Engineer: What is the starting design, and how does it sit on its target?

Analyst: It is a 68-residue minibinder against a molluscan homolog of the 60S ribosome subunit biogenesis protein NIP7. Every structure here is computed, and each effect on binding comes from a calculation rather than an experiment.

Engineer: The target sequence is: MRPLTQEETNTFFDKLSKYIGENIKLLIDRQDGTYCFRLHKDRVYYMSEEQLKIGSSAAGECLVSIGSCFGKFTKSGKFHLHITALDYLAPYAKHKVWLKSSAEQQFLYGHHIMKSGLGRITESTEQYQGVIVYNMNDLPLGFGVAAKSTLACRNCDPMTIVVFHQADTGQYIREEDTLT

The starting binder is: MSAAERRFQRLIRAAERRGLDVEVFEDNGSRWVSVSPRGASESLFLFADISPRTAYPYLRELIRFHLQ

This is the structural model for those sequences.
Amino acid sequence: MRPLTQEETNTFFDKLSKYIGENIKLLIDRQDGTYCFRLHKDRVYYMSEEQLKIGSSAAGECLVSIGSCFGKFTKSGKFHLHITALDYLAPYAKHKVWLKSSAEQQFLYGHHIMKSGLGRITESTEQYQGVIVYNMNDLPLGFGVAAKSTLACRNCDPMTIVVFHQADTGQYIREEDTLT
Amino acid sequence: MSAAERRFQRLIRAAERRGLDVEVFEDNGSRWVSVSPRGASESLFLFADISPRTAYPYLRELIRFHLQ
């Protein structure tokens, strides 16, 4: 594992900030210690500095996966968040959407959110802002990207896309079903 | 090889001609499709574990959205 470069850090933090803004520093300076992000084979892992120190000492130059994966850099240099980041983003969510029950299953299968399936949206959500997606019972379902601003969502056709899907908990659930 | 896959690949090329970056990649055994405006750091669209037949209409709608 290695530190991110400045460019990689800028790209990664820009992506995180779309969901949690300046609350990124709360992921780093936790009550139980200082945490960091490290790159391994294009994937960004989140771990404590203490875990990293122990892992480096034990493994020499060969580190095993010891952290939580936030996602992956692609060949083009973009960063894609994985569903495994949801538990770290949701507590600090700046912008949120809530789905009507009729739209929940479609979202969990990777579908965009249409206006007709939108229950609520936070005020002042801008186009292309990162949003955490909930059902009407405040259960996190995943995350996406606002296709329309809050204002535009109020004045669009029911068949208009209002959120682009990015990740959903259906992948996590499907992996658990494979184990059973 | 499948007709659905060939249609999808043609639509990817159409998206690229219209200023979208489209990446298809595997991660942890799943097929992913990512679509972004050229030069953007943010993906507007990310599919996981979806067939070309199902993904086709979503990419088409994203192209239409981008051209507005």

Which parts meet?

Analyst: The binder's first strand lies against the target, with Glu23 hydrogen bonding to target Thr74 and Ser76, Phe25 resting on Thr74 and His80, and Asp27 forming a salt bridge with Arg43. Leu44, on the binder's third strand, joins Leu62 and Phe65 of its second helix around target Phe164. Tyr58, on that helix, meets target His111 and His112.

Engineer: What comes of mutating the binder with Ser43Thr and Phe47Tyr?

Analyst: Predicted affinity increases, and this becomes the baseline. Loop residue Ser43 only grazes the target, whereas Thr43 makes a backbone hydrogen bond to target Gln166. Tyr47, on the third strand, loses phenylalanine's contact with target Gly110, while binder Trp32 gains one with target His80. Branched threonine may steady the loop, but neither mutation is tested alone.

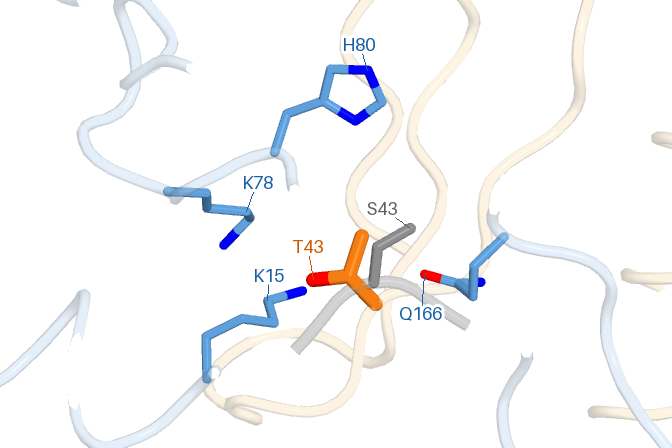
Ser43Thr near target Lys15, Lys78, His80 and Gln166, with the old side chain gray, the new one orange and target residues blue. Throughout, dashed lines are the polar contacts of just the one model drawn; the text counts only contacts that most of the models share.

Engineer: How about Ser30Thr with Phe65Met?

Analyst: Predicted affinity is essentially unchanged, so the baseline stays. Position 30, on the second strand, has no lasting contact either way. Met65 keeps target Ala147 and Phe164 but loses Lys148, suggesting that a flexible nonpolar chain can cover much of the ring's patch.

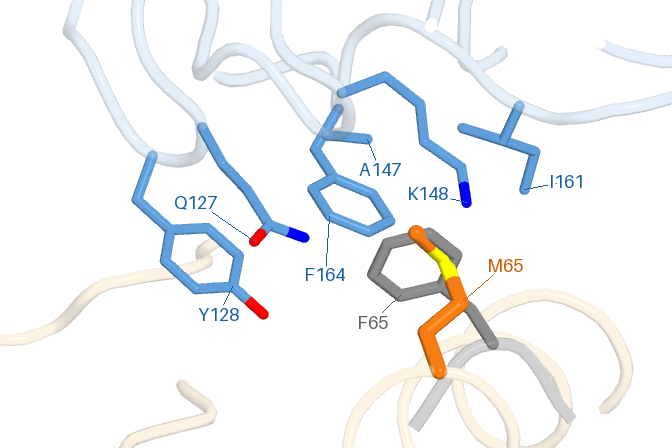
Phe65Met near target Ala147, Lys148 and Phe164.

Engineer: And Glu26Asp with Tyr47Phe?

Analyst: The pair underperforms in silico and is dropped. Glu26, on the first strand, has a backbone hydrogen bond to target Lys72, and Tyr47 has no steady partner. The mutant cannot be placed reliably, so contacts offer no explanation. Aspartate suits strands less well than glutamate, which might contribute.

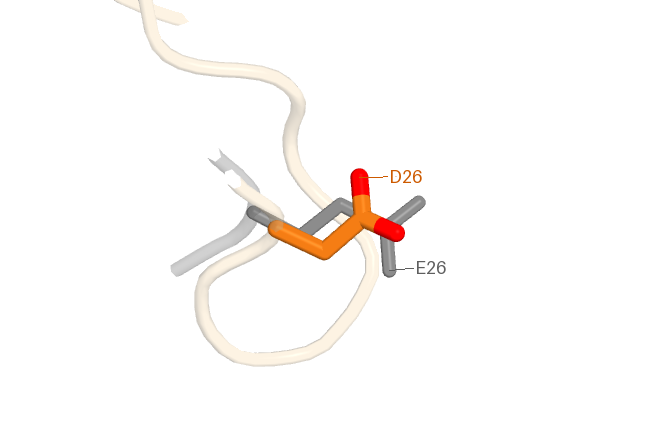
Glu26Asp, with no target residue close enough to draw.

Engineer: What do Leu44Glu and His66Phe do?

Analyst: This design is expected to be a much stronger binder and becomes the baseline. Position 44 trades packing on target Phe164 for salt bridges with Lys15 and Lys18 and contact with Val145. Phe66, on the second helix, has no steady target contact, just like the histidine. The charge pairing looks attractive, but the gain could come from either mutation.

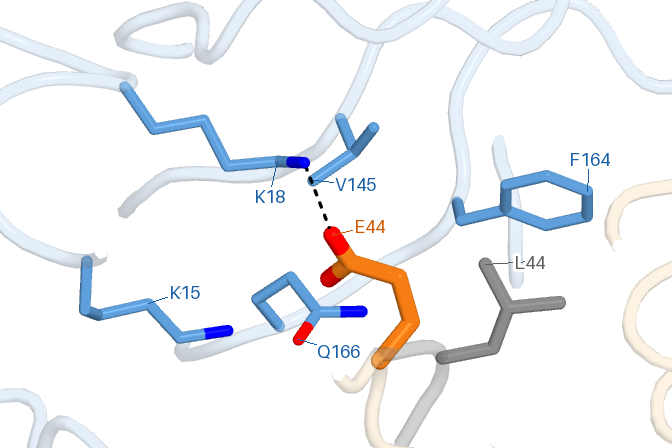
Leu44Glu near target Lys15, Lys18, Val145 and Phe164.

Engineer: What happens with Thr43Asp and Glu61Arg?

Analyst: They are predicted to destabilize the complex greatly, and neither is kept. Thr43 bonds through its backbone to target Lys15 and leans on Lys78. Asp43 instead pairs with target Lys18, which binder Glu44 loses as the pose shifts. On the second helix, Arg61 gives up glutamate's contact with target Ile161. The neighboring acids may be competing for the same lysine.

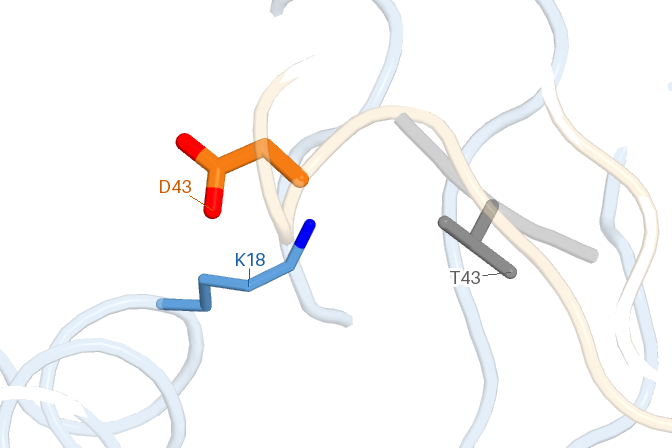
Thr43Asp beside target Lys18, with the old binder laid onto the new pose.

Engineer: Where do Phe65Tyr and Gln68Asp lead?

Analyst: The design performs about equally in silico, leaving the baseline in place. Tyr65 preserves the ring's packing on target Gln127, Tyr128 and Phe164, adding Ala147 and hydrogen bonds to Tyr128. At the binder's tail, Asp68 loses a faint contact with target Gln127. Added hydrogen bonds need not pay, since polar groups must shed water to form them.

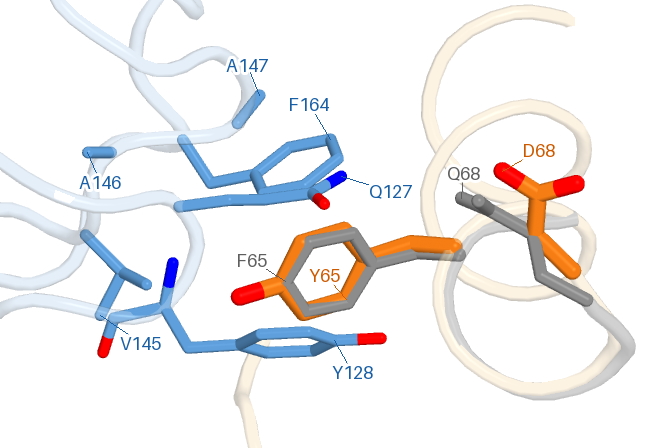
Phe65Tyr and Gln68Asp near target Gln127, Tyr128, Ala147 and Phe164.

Engineer: What about Glu61Tyr with Phe65Leu?

Analyst: Predicted affinity decreases sharply, so both are discarded. Tyr61 still touches target Ile161 and adds a hydrogen bond to its backbone. Leu65, however, keeps only target Phe164, losing Gln127 and Tyr128, and the binder shifts. Leucine may be too short to span this patch, though the bulkier Tyr61 could also move the helix.

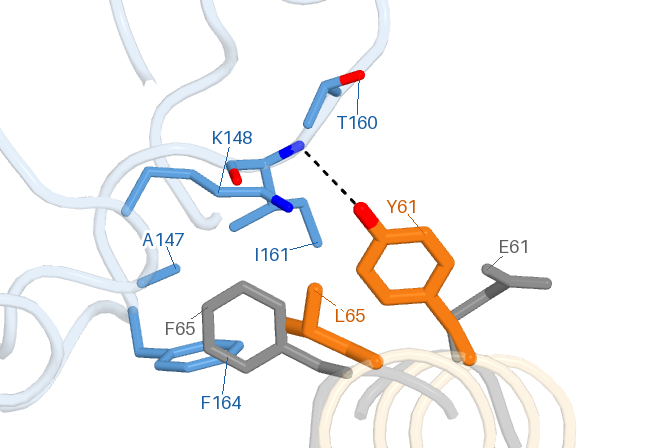
Phe65Leu and Glu61Tyr near target Ile161 and Phe164, with the old binder laid onto the new pose.

Engineer: How do Asn28Asp and Tyr58Ser fare?

Analyst: By the model, this design is far less likely to bind, and the baseline holds. Loop residue Asn28 hydrogen bonds to target Arg43, Glu175 and Thr178. Asp28 makes a salt bridge with Arg43 but puts negative charge beside Glu175. Ser58 hydrogen bonds to target His112 but lacks tyrosine's packing on His111, His112 and Ile161. Repulsion and lost packing could both underlie the shifted pose.

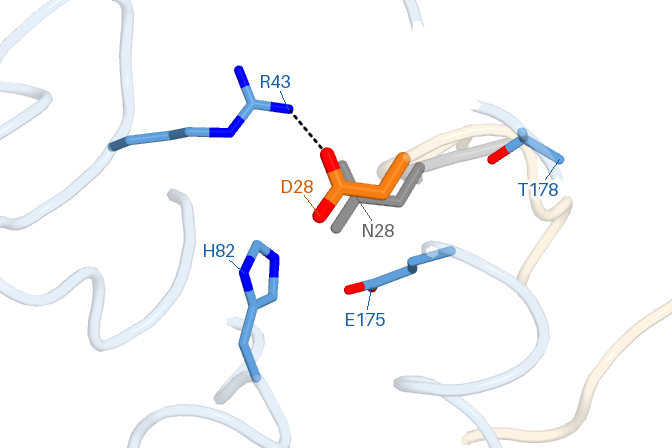
Asn28Asp near target Arg43, His82, Glu175 and Thr178.

Engineer: And Ile50Met with Phe65Trp?

Analyst: The pair underperforms badly in silico and is set aside. Loop residue Ile50 brushes target Tyr109 and His111, while Met50 holds no steady contact. Trp65 retains only target Phe164, as leucine does. The larger ring covers less of the patch, hinting that shape matters more than bulk.

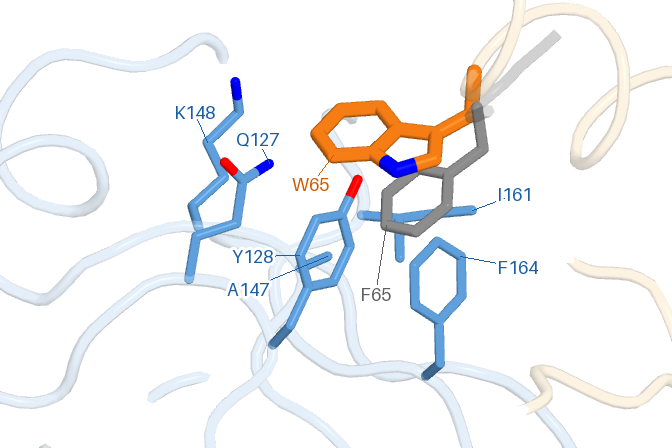
Phe65Trp near target Gln127, Tyr128 and Phe164, with the old binder laid onto the new pose.

Engineer: What follows from Glu23His and Phe45Ala?

Analyst: A much weaker binder is expected, so the baseline remains. Glu23 hydrogen bonds to target Thr74, Ser76 and the Lys75 backbone, whereas His23 merely rests on Ser76. Phe45, on the third strand, covers target Thr74, Phe79 and His80 and bonds through its backbone to Gln166. Ala45 touches only Lys78, and the pose moves. Losing either the polar anchor or the buried ring could be costly.

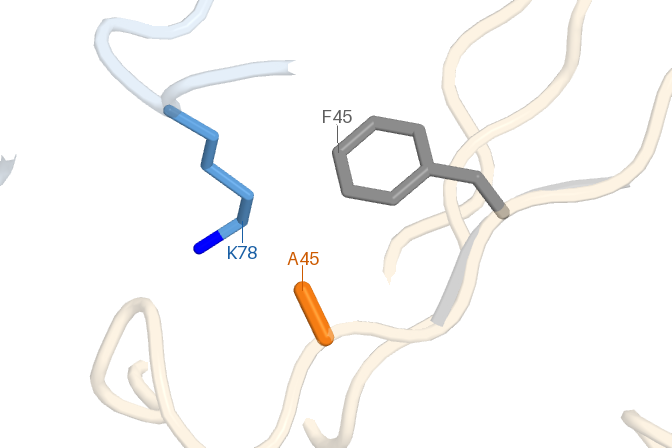
Phe45Ala beside target Lys78, with the old binder laid onto the new pose.

Engineer: What is the effect of Phe25Val with Glu61Lys?

Analyst: Binding is far less likely, by the model, and neither carries forward. Phe25 lies on target Thr74 and His80, and Glu61 on Ile161. Valine may lack the ring's reach, and lysine reverses a charge, but with no trustworthy pose for the mutant these remain guesses.

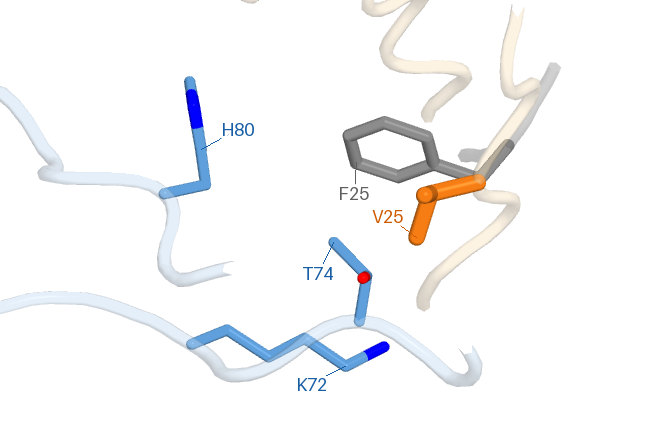
Phe25Val near target Lys72, Thr74 and His80.

Engineer: How about Glu44Gln and Tyr47Gln?

Analyst: Predicted affinity decreases steeply, and the baseline stands. Gln44 exchanges the lysine salt bridges for contact with target Phe164 and a hydrogen bond to Gln166, keeping Val145. Tyr47 rests on target Gly110 in this baseline, while Gln47 only skims Gln171, Arg174 and Glu175. Binder Phe45 also loses its bond to target Gln166. The missing ring at 47 may matter, but the causes cannot be separated.

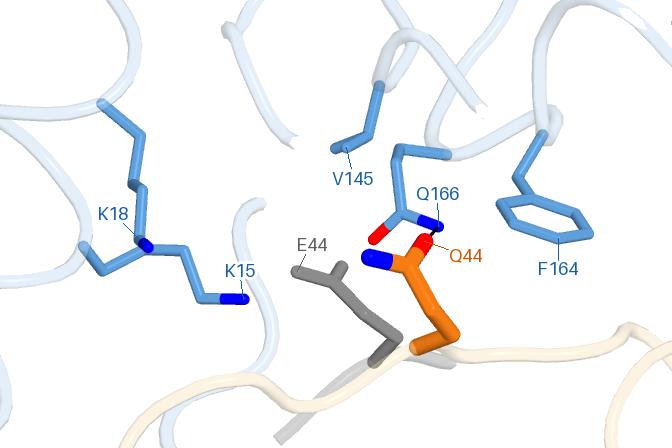
Glu44Gln near target Lys15, Lys18, Val145, Phe164 and Gln166.

Engineer: What do Asn28His and Tyr58Gln bring?

Analyst: They are predicted to destabilize the complex severely and are not adopted. His28 keeps asparagine's bonds to target Arg43 and Thr178 and packs more widely, but loses the hydrogen bond to Glu175. Gln58 bonds to target His111 and His112 but loses Ile161. Nearby, binder Asp27 loses its bond to target His82. The new contacts look plentiful and do not readily explain so large a drop.

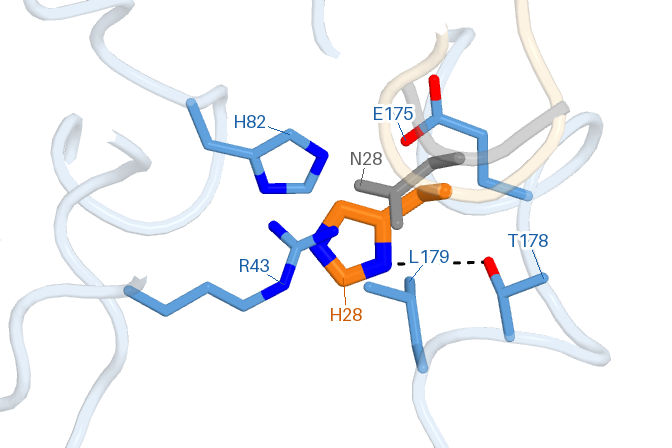
Asn28His near target Arg43, His82, Glu175, Thr178 and Leu179.

Engineer: And Phe25His with Thr43Tyr?

Analyst: This is expected to be a far weaker binder, so the baseline is retained. His25 keeps target Thr74 but loses His80. Tyr43 leaves target Lys15 and Lys78 for Tyr128, and in the shifted pose binder Asp27 lets go of target His80 and His82. A more polar ring at 25 or bulk at 43 may unseat the first strand.

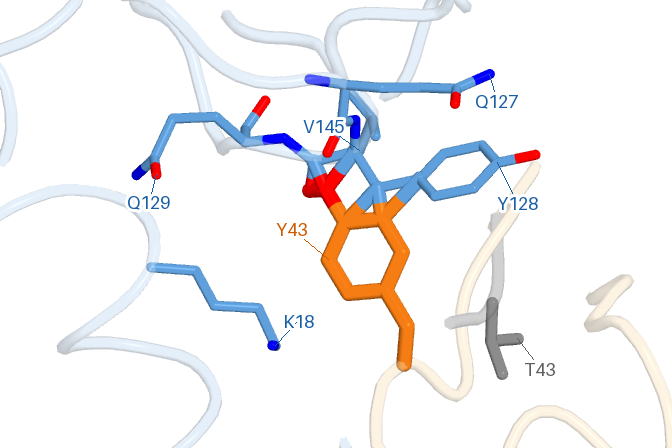
Thr43Tyr near target Lys18, Tyr128 and Val145, with the old binder laid onto the new pose.

Engineer: What about Glu44Leu with Pro57Asp?

Analyst: The pair outperforms the baseline in silico and replaces it. Leu44 gives up the salt bridges to target Lys15 and Lys18 and nestles among Tyr128, Val145 and Phe164. Binder Tyr47 gains contact with target Arg174. Position 57 has no steady target contact either way, though removing proline may help the second helix. Glutamate at 44 thus appears dispensable, suggesting that His66Phe contributes to the earlier gain.

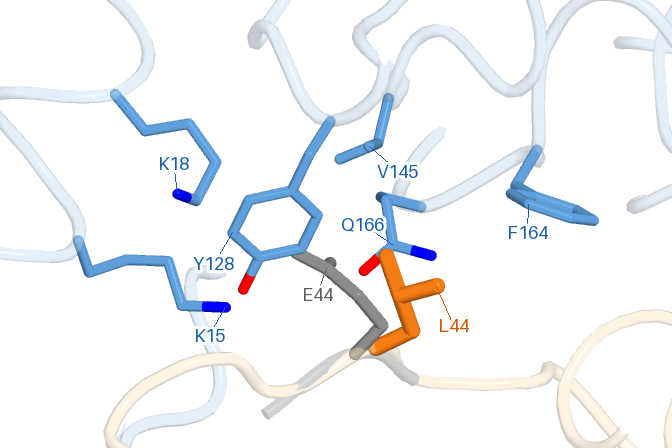
Glu44Leu near target Lys15, Lys18, Tyr128, Val145 and Phe164.

Engineer: Which design is best overall?

Analyst: That one, carrying Ser43Thr, Phe47Tyr, Pro57Asp and His66Phe, with Leu44 restored. Its predicted affinity is far above the starting design's, and its interface is modelled with confidence, with Phe66 now touching target Tyr128.

Its sequence is: MSAAERRFQRLIRAAERRGLDVEVFEDNGSRWVSVSPRGASETLFLYADISPRTAYDYLRELIRFFLQ

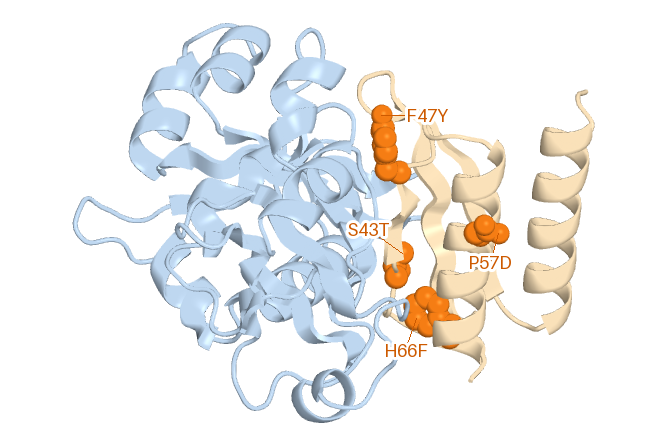
The whole final complex, with the target pale blue, the binder pale orange and side chains that differ from the start as orange spheres.

Engineer: So what does this target want from a binder?

Analyst: The predictions favor nonpolar cover for the target patch around Tyr128, Val145 and Phe164, supplied by binder Leu44, Leu62, Phe66 and Phe65, where tyrosine or methionine also seems tolerated. They favor aromatic rings at binder 25 and 45 against target His80, and tyrosines at 47, by target Gly110 and Arg174, and at 58, by His111 and His112.

Among polar positions, they favor binder Glu23 at target Thr74 and Ser76, Asp27 at Arg43, and neutral Asn28 between Arg43 and Glu175. Compact Thr43 in the binder's loop and Glu61 against target Ile161 complete the preferred set.

The predictions argue against replacing those rings with small or polar side chains, and against leucine or tryptophan at 65, positive charge at 61, acid at 28, and acid or bulk at 43. Because the mutations come in pairs, each of these preferences is an inference.